Substitutions in a nanobody against a YCII-related domain protein

The target is a YCII-related domain-containing protein from Bacillales.

Target sequence: MKYFMVLLPMLDEEKSKQYRQDHLDYIAKKDEEGHVFAKGRFVDGFGGMVIYIAEDLAHAESIAKEDPYVVKEARTYEIHEWEMTTRAVLPE

Starting nanobody, numbered sequentially along the chain: QLQLVESGGGLVQAGGSMRLSCAASRNIILHLVGWHRQAPGKQRELVAKIRDDETNYADSVKGRFTISRDNTKNTVYLQMNSLKVEDTAVYYCAAIDLKAFKRYWGQGTQVTVSS

The predicted pose of the binder on its target:
Amino acid sequence: MKYFMVLLPMLDEEKSKQYRQDHLDYIAKKDEEGHVFAKGRFVDGFGGMVIYIAEDLAHAESIAKEDPYVVKEARTYEIHEWEMTTRAVLPE
Amino acid sequence: QLQLVESGGGLVQAGGSMRLSCAASRNIILHLVGWHRQAPGKQRELVAKIRDDETNYADSVKGRFTISRDNTKNTVYLQMNSLKVEDTAVYYCAAIDLKAFKRYWGQGTQVTVSS
Repeated sequence: MKYFMVLLPMLDEEKSKQYRQDHLDYIAKKDEEGHVFAKGRFVDGFGGMVIYIAEDLAHAESIAKEDPYVVKEARTYEIHEWEMTTRAVLPE
Repeated sequence: QLQLVESGGGLVQAGGSMRLSCAASRNIILHLVGWHRQAPGKQRELVAKIRDDETNYADSVKGRFTISRDNTKNTVYLQMNSLKVEDTAVYYCAAIDLKAFKRYWGQGTQVTVSS
């Protein structure tokens, strides 16, 4: 299992408002499936970020592309594999 | 920082064509650049975007509008063909700098399509 940082920069504020609940539901679904490590928005309004757990880049990219924010062009995305180091106790 | 200046707007007859330009104060080859528009009484909407020669369009403009860039001039273009009265709006250029985590806006240029 690998970690992937996905930036979700703002493209369209009105679409972001319109699809916000759909986005939150999608992220919650992926979290229940074990694919979400962390998520949040940037307080300066640039957009948001999700850290996905996936087998490889292609798998993580398919998850990112299906986000309602991305499908509806409310946000764009930028994805990078992240070799994560943390002091936190990781889930098993 | 990054300055964006739109030009090329004006009055055009329905069915006509117009090209907008977005000139950047520095290199934007690695940026995501988009054209937005805001019609009277409407919310601003993204109509076209380009990144690494990959383009995407709103359904309302597909087949009529083309976004392109000239990296030697730090300029992004919006070619608008088969213009309709409903294309009347202020058109804004925006650029996303993924290294600086910033989005920059131009001042806008008016496009008026008369019947």

All structures and outcomes here are computed predictions, not measurements.

1. Problem: Does tyrosine in place of the binder's Arg51 improve or worsen predicted binding? Solution: It worsens it, so the starting design remains the template, meaning the best design so far. Arg51, in CDR2, forms a salt bridge with the target's Glu78. Tyrosine has no positive charge to offer, which may be why the candidate cannot be placed reliably on the target.

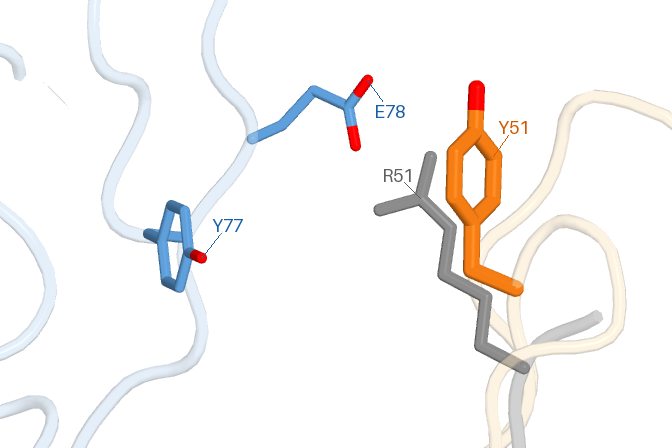
Tyrosine (orange) in place of Arg51 (gray), with the target's Tyr77 and Glu78 in blue. The close-ups each come from a single predicted structure, whose polar contacts are dashed; the text counts only contacts that most of the models share.

2. Problem: Which way does predicted binding move with histidine in place of Arg103? Solution: Downward. In CDR3, Arg103 hydrogen-bonds to the backbone of the target's Met10 and Leu11, rests against Met10 and forms a salt bridge with Glu13. Histidine, shorter and mostly uncharged, probably cannot do all this, and the candidate's position is uncertain.

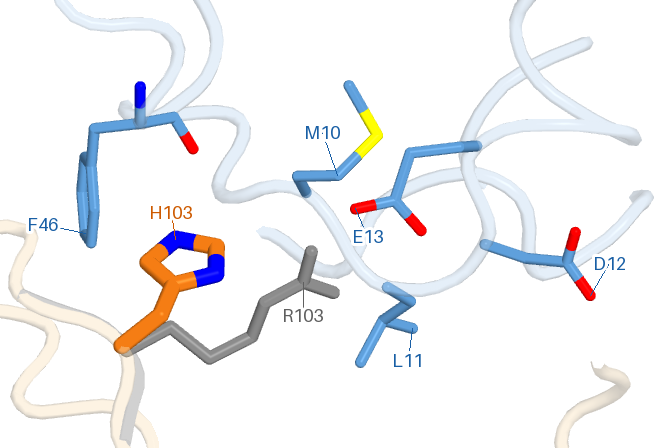
Histidine in place of Arg103, overlaid on the template's pose, with target residues Met10 to Glu13.

3. Problem: Is the candidate with tryptophan in place of Arg103 a better predicted binder than the template? Solution: No, a poorer one. No dependable bound arrangement emerges. Tryptophan is large, but bulk seems no replacement for arginine's charge and multiple hydrogen-bond donors.

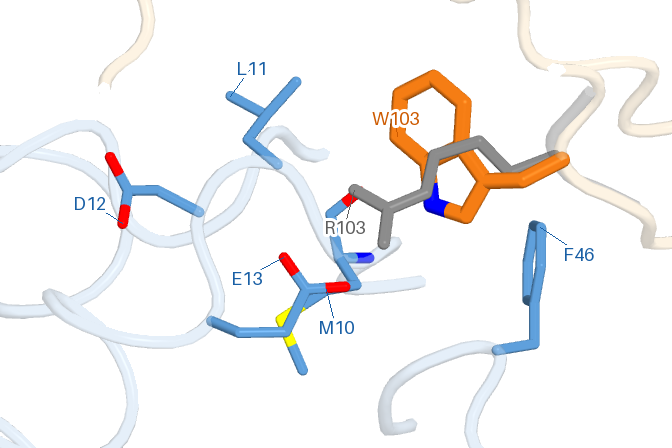
Tryptophan in place of Arg103, overlaid on the template's pose, with target residues Met10 to Glu13.

4. Problem: Does phenylalanine in place of Leu98 leave predicted binding unchanged? Solution: No, it rises sharply, and this candidate becomes the template. Leu98, in CDR3, lies against the target's Pro9 and Glu78. Phenylalanine keeps both contacts and also reaches Thr76, suggesting that its flat ring covers this patch more fully.

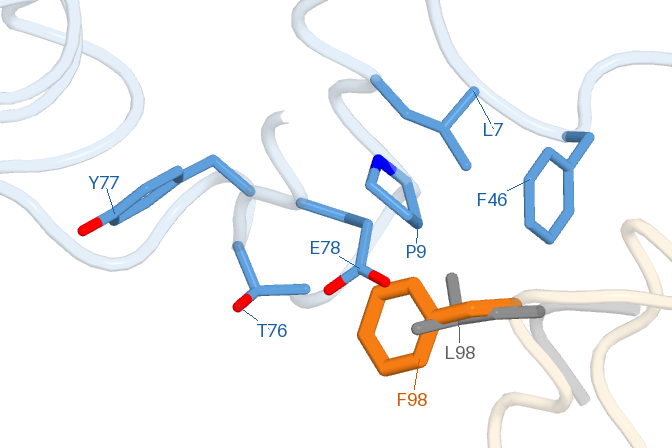
Phenylalanine in place of Leu98, with the target's Pro9, Thr76 and Glu78.

5. Problem: Is the candidate with valine in place of Phe98 predicted to bind worse than the template? Solution: Yes, far worse. Valine touches the target's Glu78 but appears too short to reach Pro9 and Thr76. The binder's Arg51 also loses a hydrogen bond that it makes, in the template, to the backbone of the target's Tyr77.

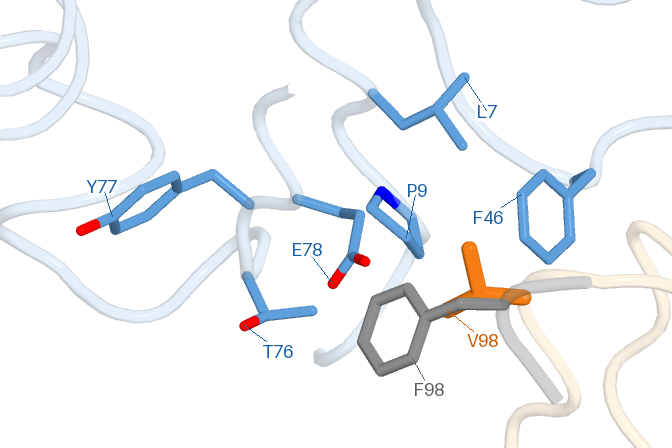
Valine in place of Phe98, with the target's Pro9, Thr76 and Glu78.

6. Problem: Does serine in place of Asn56 make a better predicted binder? Solution: Yes, and the substitution is carried forward. In the current template, this CDR2 asparagine only leans on the target's Glu73, whereas serine hydrogen-bonds to it. The backbone of the binder's framework Leu46 also gains a hydrogen bond to the target's Asp12. Either bond may contribute.

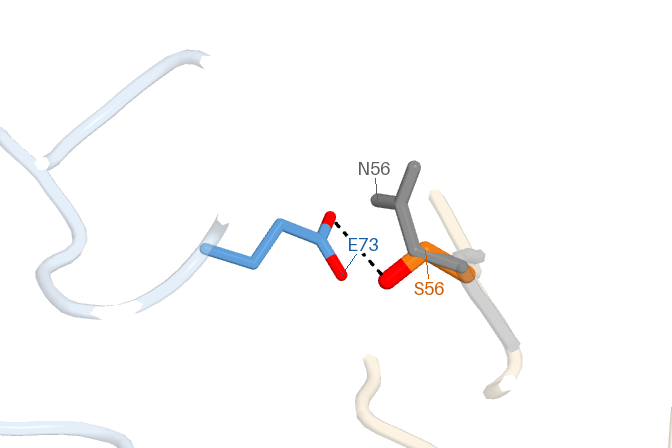
Serine in place of Asn56, with the target's Glu73.

7. Problem: Does aspartate in place of Leu30 improve or worsen modelled binding? Solution: It improves it, and Asp30 joins Phe98 and Ser56 in the template. Neither side chain at this CDR1 position touches the target consistently, so the contacts do not explain the gain.

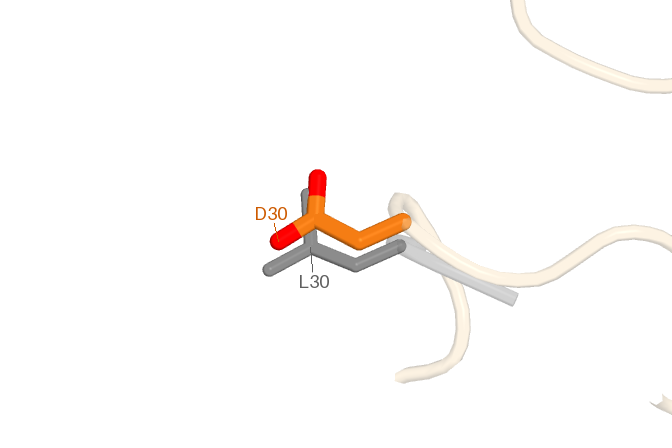
Aspartate in place of Leu30, with no target residue near enough to draw.

8. Problem: In which direction does computed binding move with glycine in place of Arg51? Solution: Steeply downward. Arg51 holds both the backbone of the target's Tyr77 and the charged end of Glu78. Glycine has no side chain for either task, a likely reason that the candidate finds no clear placement.

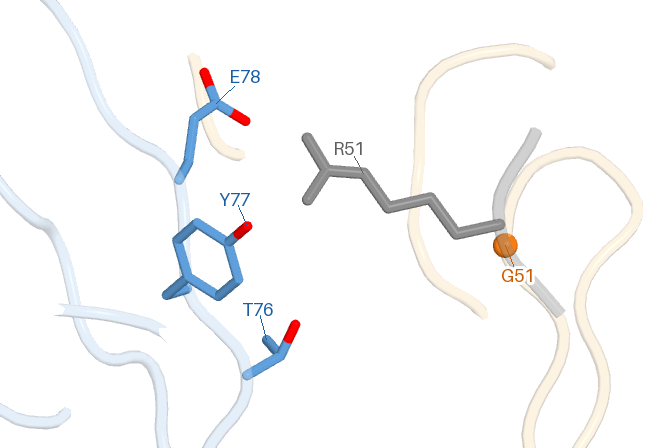
Glycine in place of Arg51, with the target's Thr76, Tyr77 and Glu78.

9. Problem: With methionine in place of Arg51, is the candidate expected to bind better than the template? Solution: No, much more poorly. Its bound position is unresolved. Methionine is long and flexible like arginine, so the missing charge and hydrogen-bond donors are probably what matter beside the target's Tyr77 and Glu78.

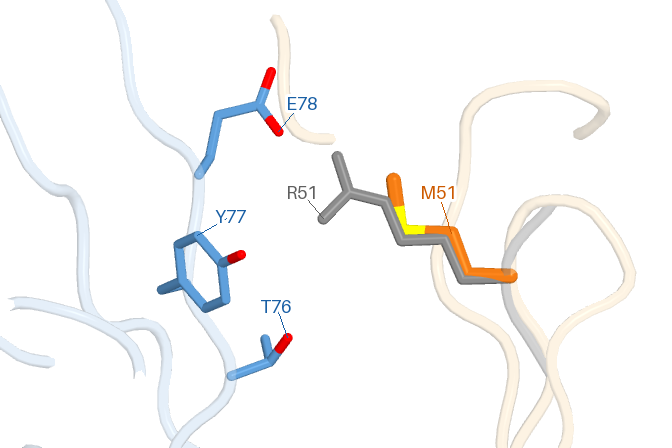
Methionine in place of Arg51, overlaid on the template's pose, with the target's Tyr77 and Glu78.

10. Problem: Does methionine in place of Ile96 leave modelled binding unchanged? Solution: No, it falls a long way. Ile96, in CDR3, sits against the target's Pro9 and Phe46, while the candidate yields no trustworthy complex. Both side chains are hydrophobic, so isoleucine's compact, branched shape may be what suits this spot.

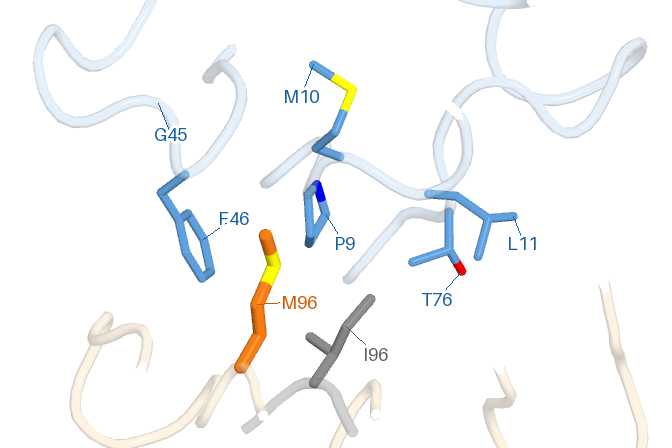
Methionine in place of Ile96, with target residues including Pro9 and Phe46.

11. Problem: Is predicted binding worse than the template's with tyrosine in place of Lys102? Solution: Yes, much worse. Lys102, in CDR3, only grazes the target's Phe46, yet the candidate cannot be positioned with confidence. So slight a contact does not account for the loss.

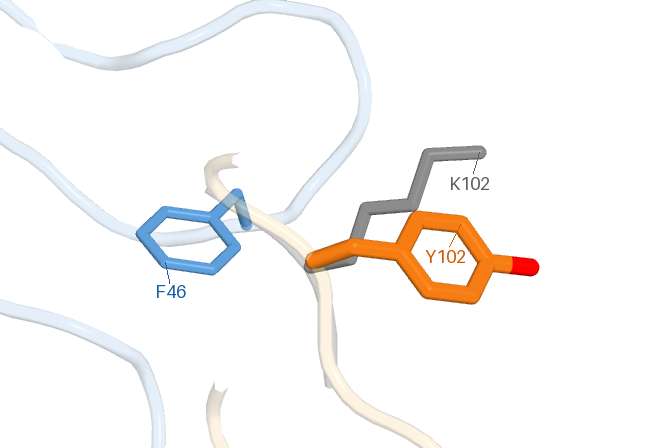
Tyrosine in place of Lys102, with the target's Phe46.

12. Problem: Does methionine in place of Phe98 make a better predicted binder? Solution: No, a worse one. Methionine still meets the target's Pro9 and Glu78 but misses Thr76, as leucine does. This supports the idea that the ring's wider coverage is useful.

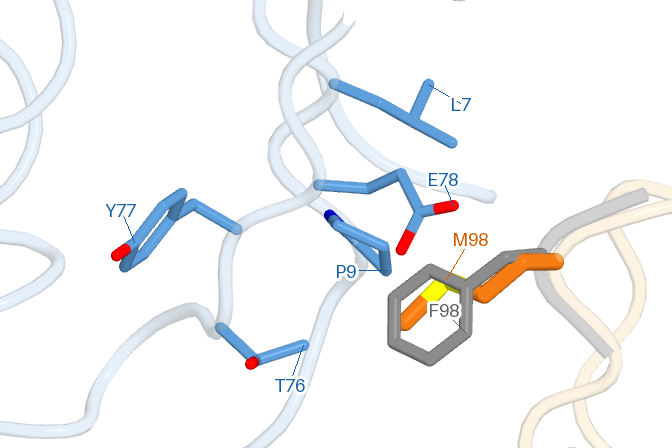
Methionine in place of Phe98, with the target's Pro9, Thr76 and Glu78.

13. Problem: Is the version with serine in place of Arg103 a better predicted binder than the template? Solution: No, it is poorer. Serine merely brushes the target's Phe46, and the bonds to Met10, Leu11 and Glu13 are gone. It is uncharged and presumably too short to reach them.

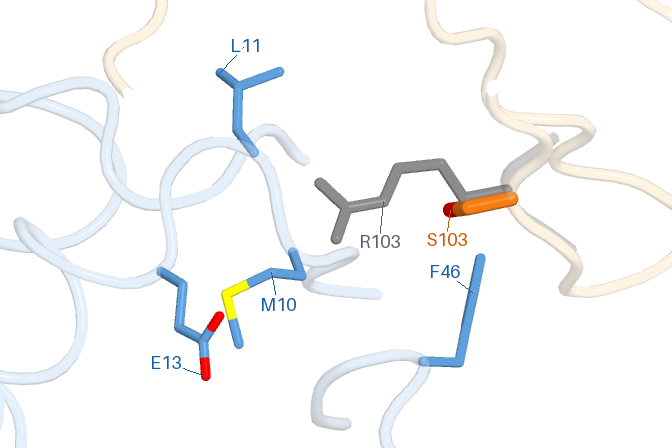
Serine in place of Arg103, with the target's Met10, Leu11, Glu13 and Phe46.

14. Problem: Does computed binding stay the same with tyrosine in place of Arg103? Solution: No, it drops sharply. Tyrosine keeps the packing and backbone hydrogen bond with the target's Met10 and adds contact with Phe46, but loses the Leu11 hydrogen bond and Glu13 salt bridge. The binder's Leu32, in CDR1, also parts from the target's Leu11. The new packing apparently cannot repay these losses.

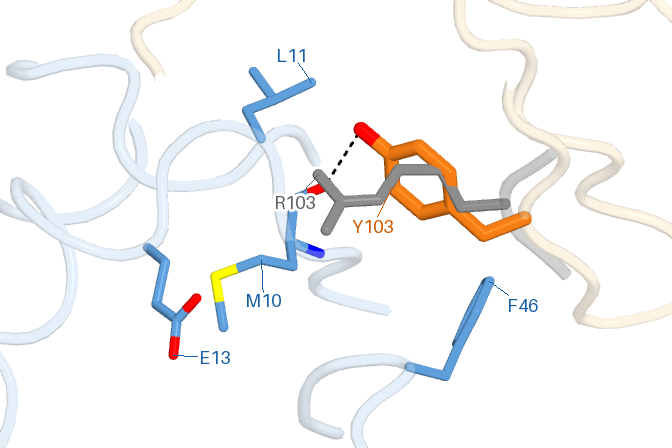
Tyrosine in place of Arg103, with the target's Met10, Leu11, Glu13 and Phe46.

15. Problem: Is the candidate with isoleucine in place of Phe101 expected to bind worse than the template? Solution: Yes, by a wide margin. Phe101, in CDR3, nestles against the target's hydrophobic Leu7, Phe42 and Phe46. The candidate has no convincing bound position, perhaps because a smaller, nonaromatic side chain cannot span all three.

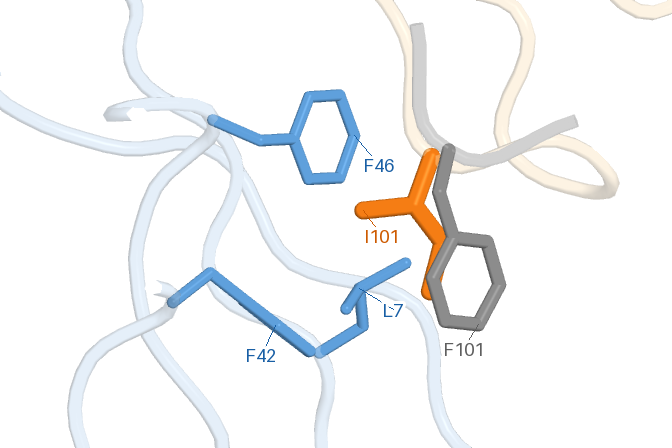
Isoleucine in place of Phe101, overlaid on the template's pose, with the target's Leu7, Phe42 and Phe46.

16. Problem: Does tryptophan in place of Phe98 make a better predicted binder? Solution: No, a far worse one. Tryptophan retains contact with the target's Pro9, Thr76 and Glu78 and adds Leu7 and Tyr77, so the contacts alone do not explain the result. The larger ring may fit awkwardly despite touching more of the surface.

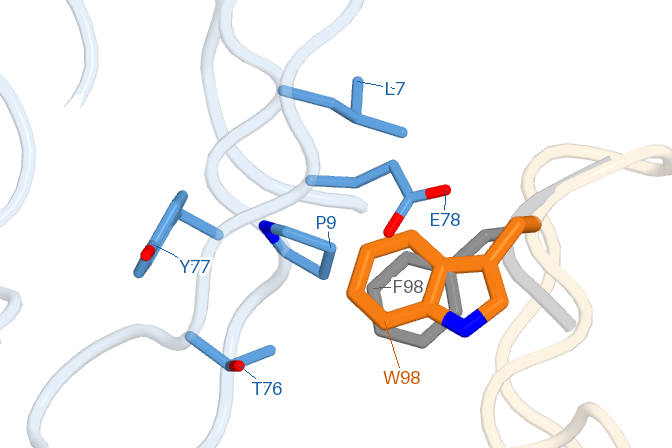
Tryptophan in place of Phe98, with the target's Leu7, Pro9, Thr76, Tyr77 and Glu78.

17. Problem: Does aspartate in place of Ser56 improve or worsen predicted binding? Solution: It worsens it. Where serine hydrogen-bonds to the target's Glu73, aspartate brings two negative charges close together, and they probably repel. The binder's Lys49, also in CDR2, loses its packing against that glutamate.

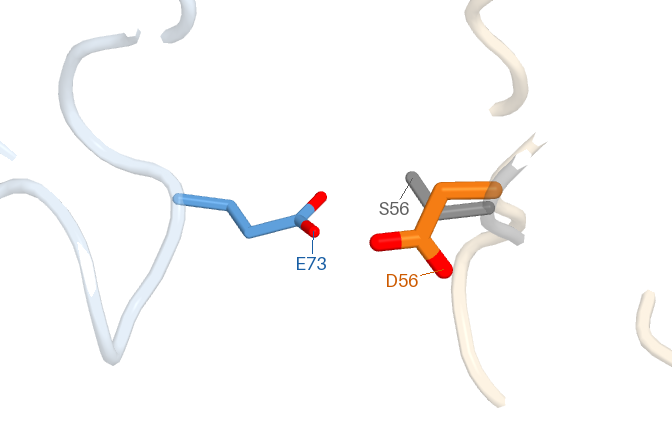
Aspartate in place of Ser56, with the target's Glu73.

The best design overall is candidate 7, which carries aspartate in place of Leu30, serine in place of Asn56 and phenylalanine in place of Leu98. It is predicted to bind far better than the starting nanobody, and its interface is modelled with confidence.

Final sequence: QLQLVESGGGLVQAGGSMRLSCAASRNIIDHLVGWHRQAPGKQRELVAKIRDDETSYADSVKGRFTISRDNTKNTVYLQMNSLKVEDTAVYYCAAIDFKAFKRYWGQGTQVTVSS

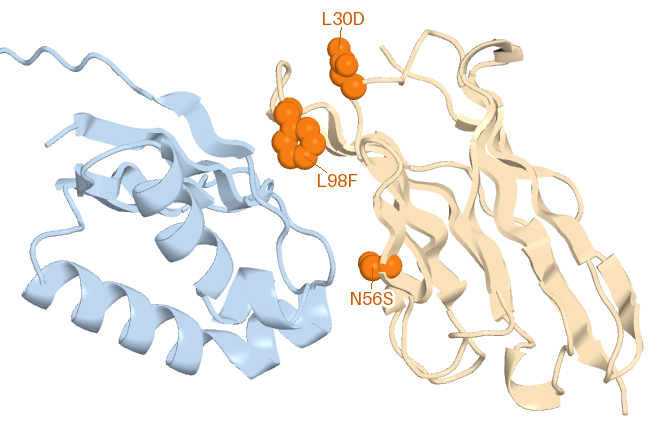
The whole final complex, with the target pale blue, the binder pale orange and the side chains that differ from the start as orange spheres.

Against this target, the predictions favor closely fitted hydrophobic side chains in CDR3: isoleucine at 96 against the target's Pro9 and Phe46, phenylalanine at 98 across Pro9, Thr76 and Glu78, and phenylalanine at 101 against Leu7, Phe42 and Phe46.

They also favor polar partners for the target's glutamates and nearby backbone. Arginine at 51 serves the target's Glu78 and Tyr77, arginine at 103 serves Glu13, Met10 and Leu11, and a small hydrogen-bond donor, serine at 56, serves Glu73. Aspartate is preferred to leucine at 30, and lysine to tyrosine at 102, for reasons the contacts do not reveal. The binder's Leu32, Gln43, Leu46 and Lys49 also meet the target, but no candidate tests them.

The predictions argue against replacing either arginine with an uncharged residue, placing a negative charge beside the target's Glu73, or treating hydrophobic residues as interchangeable. At position 98, the smaller side chains tried and the larger tryptophan all fall short of phenylalanine.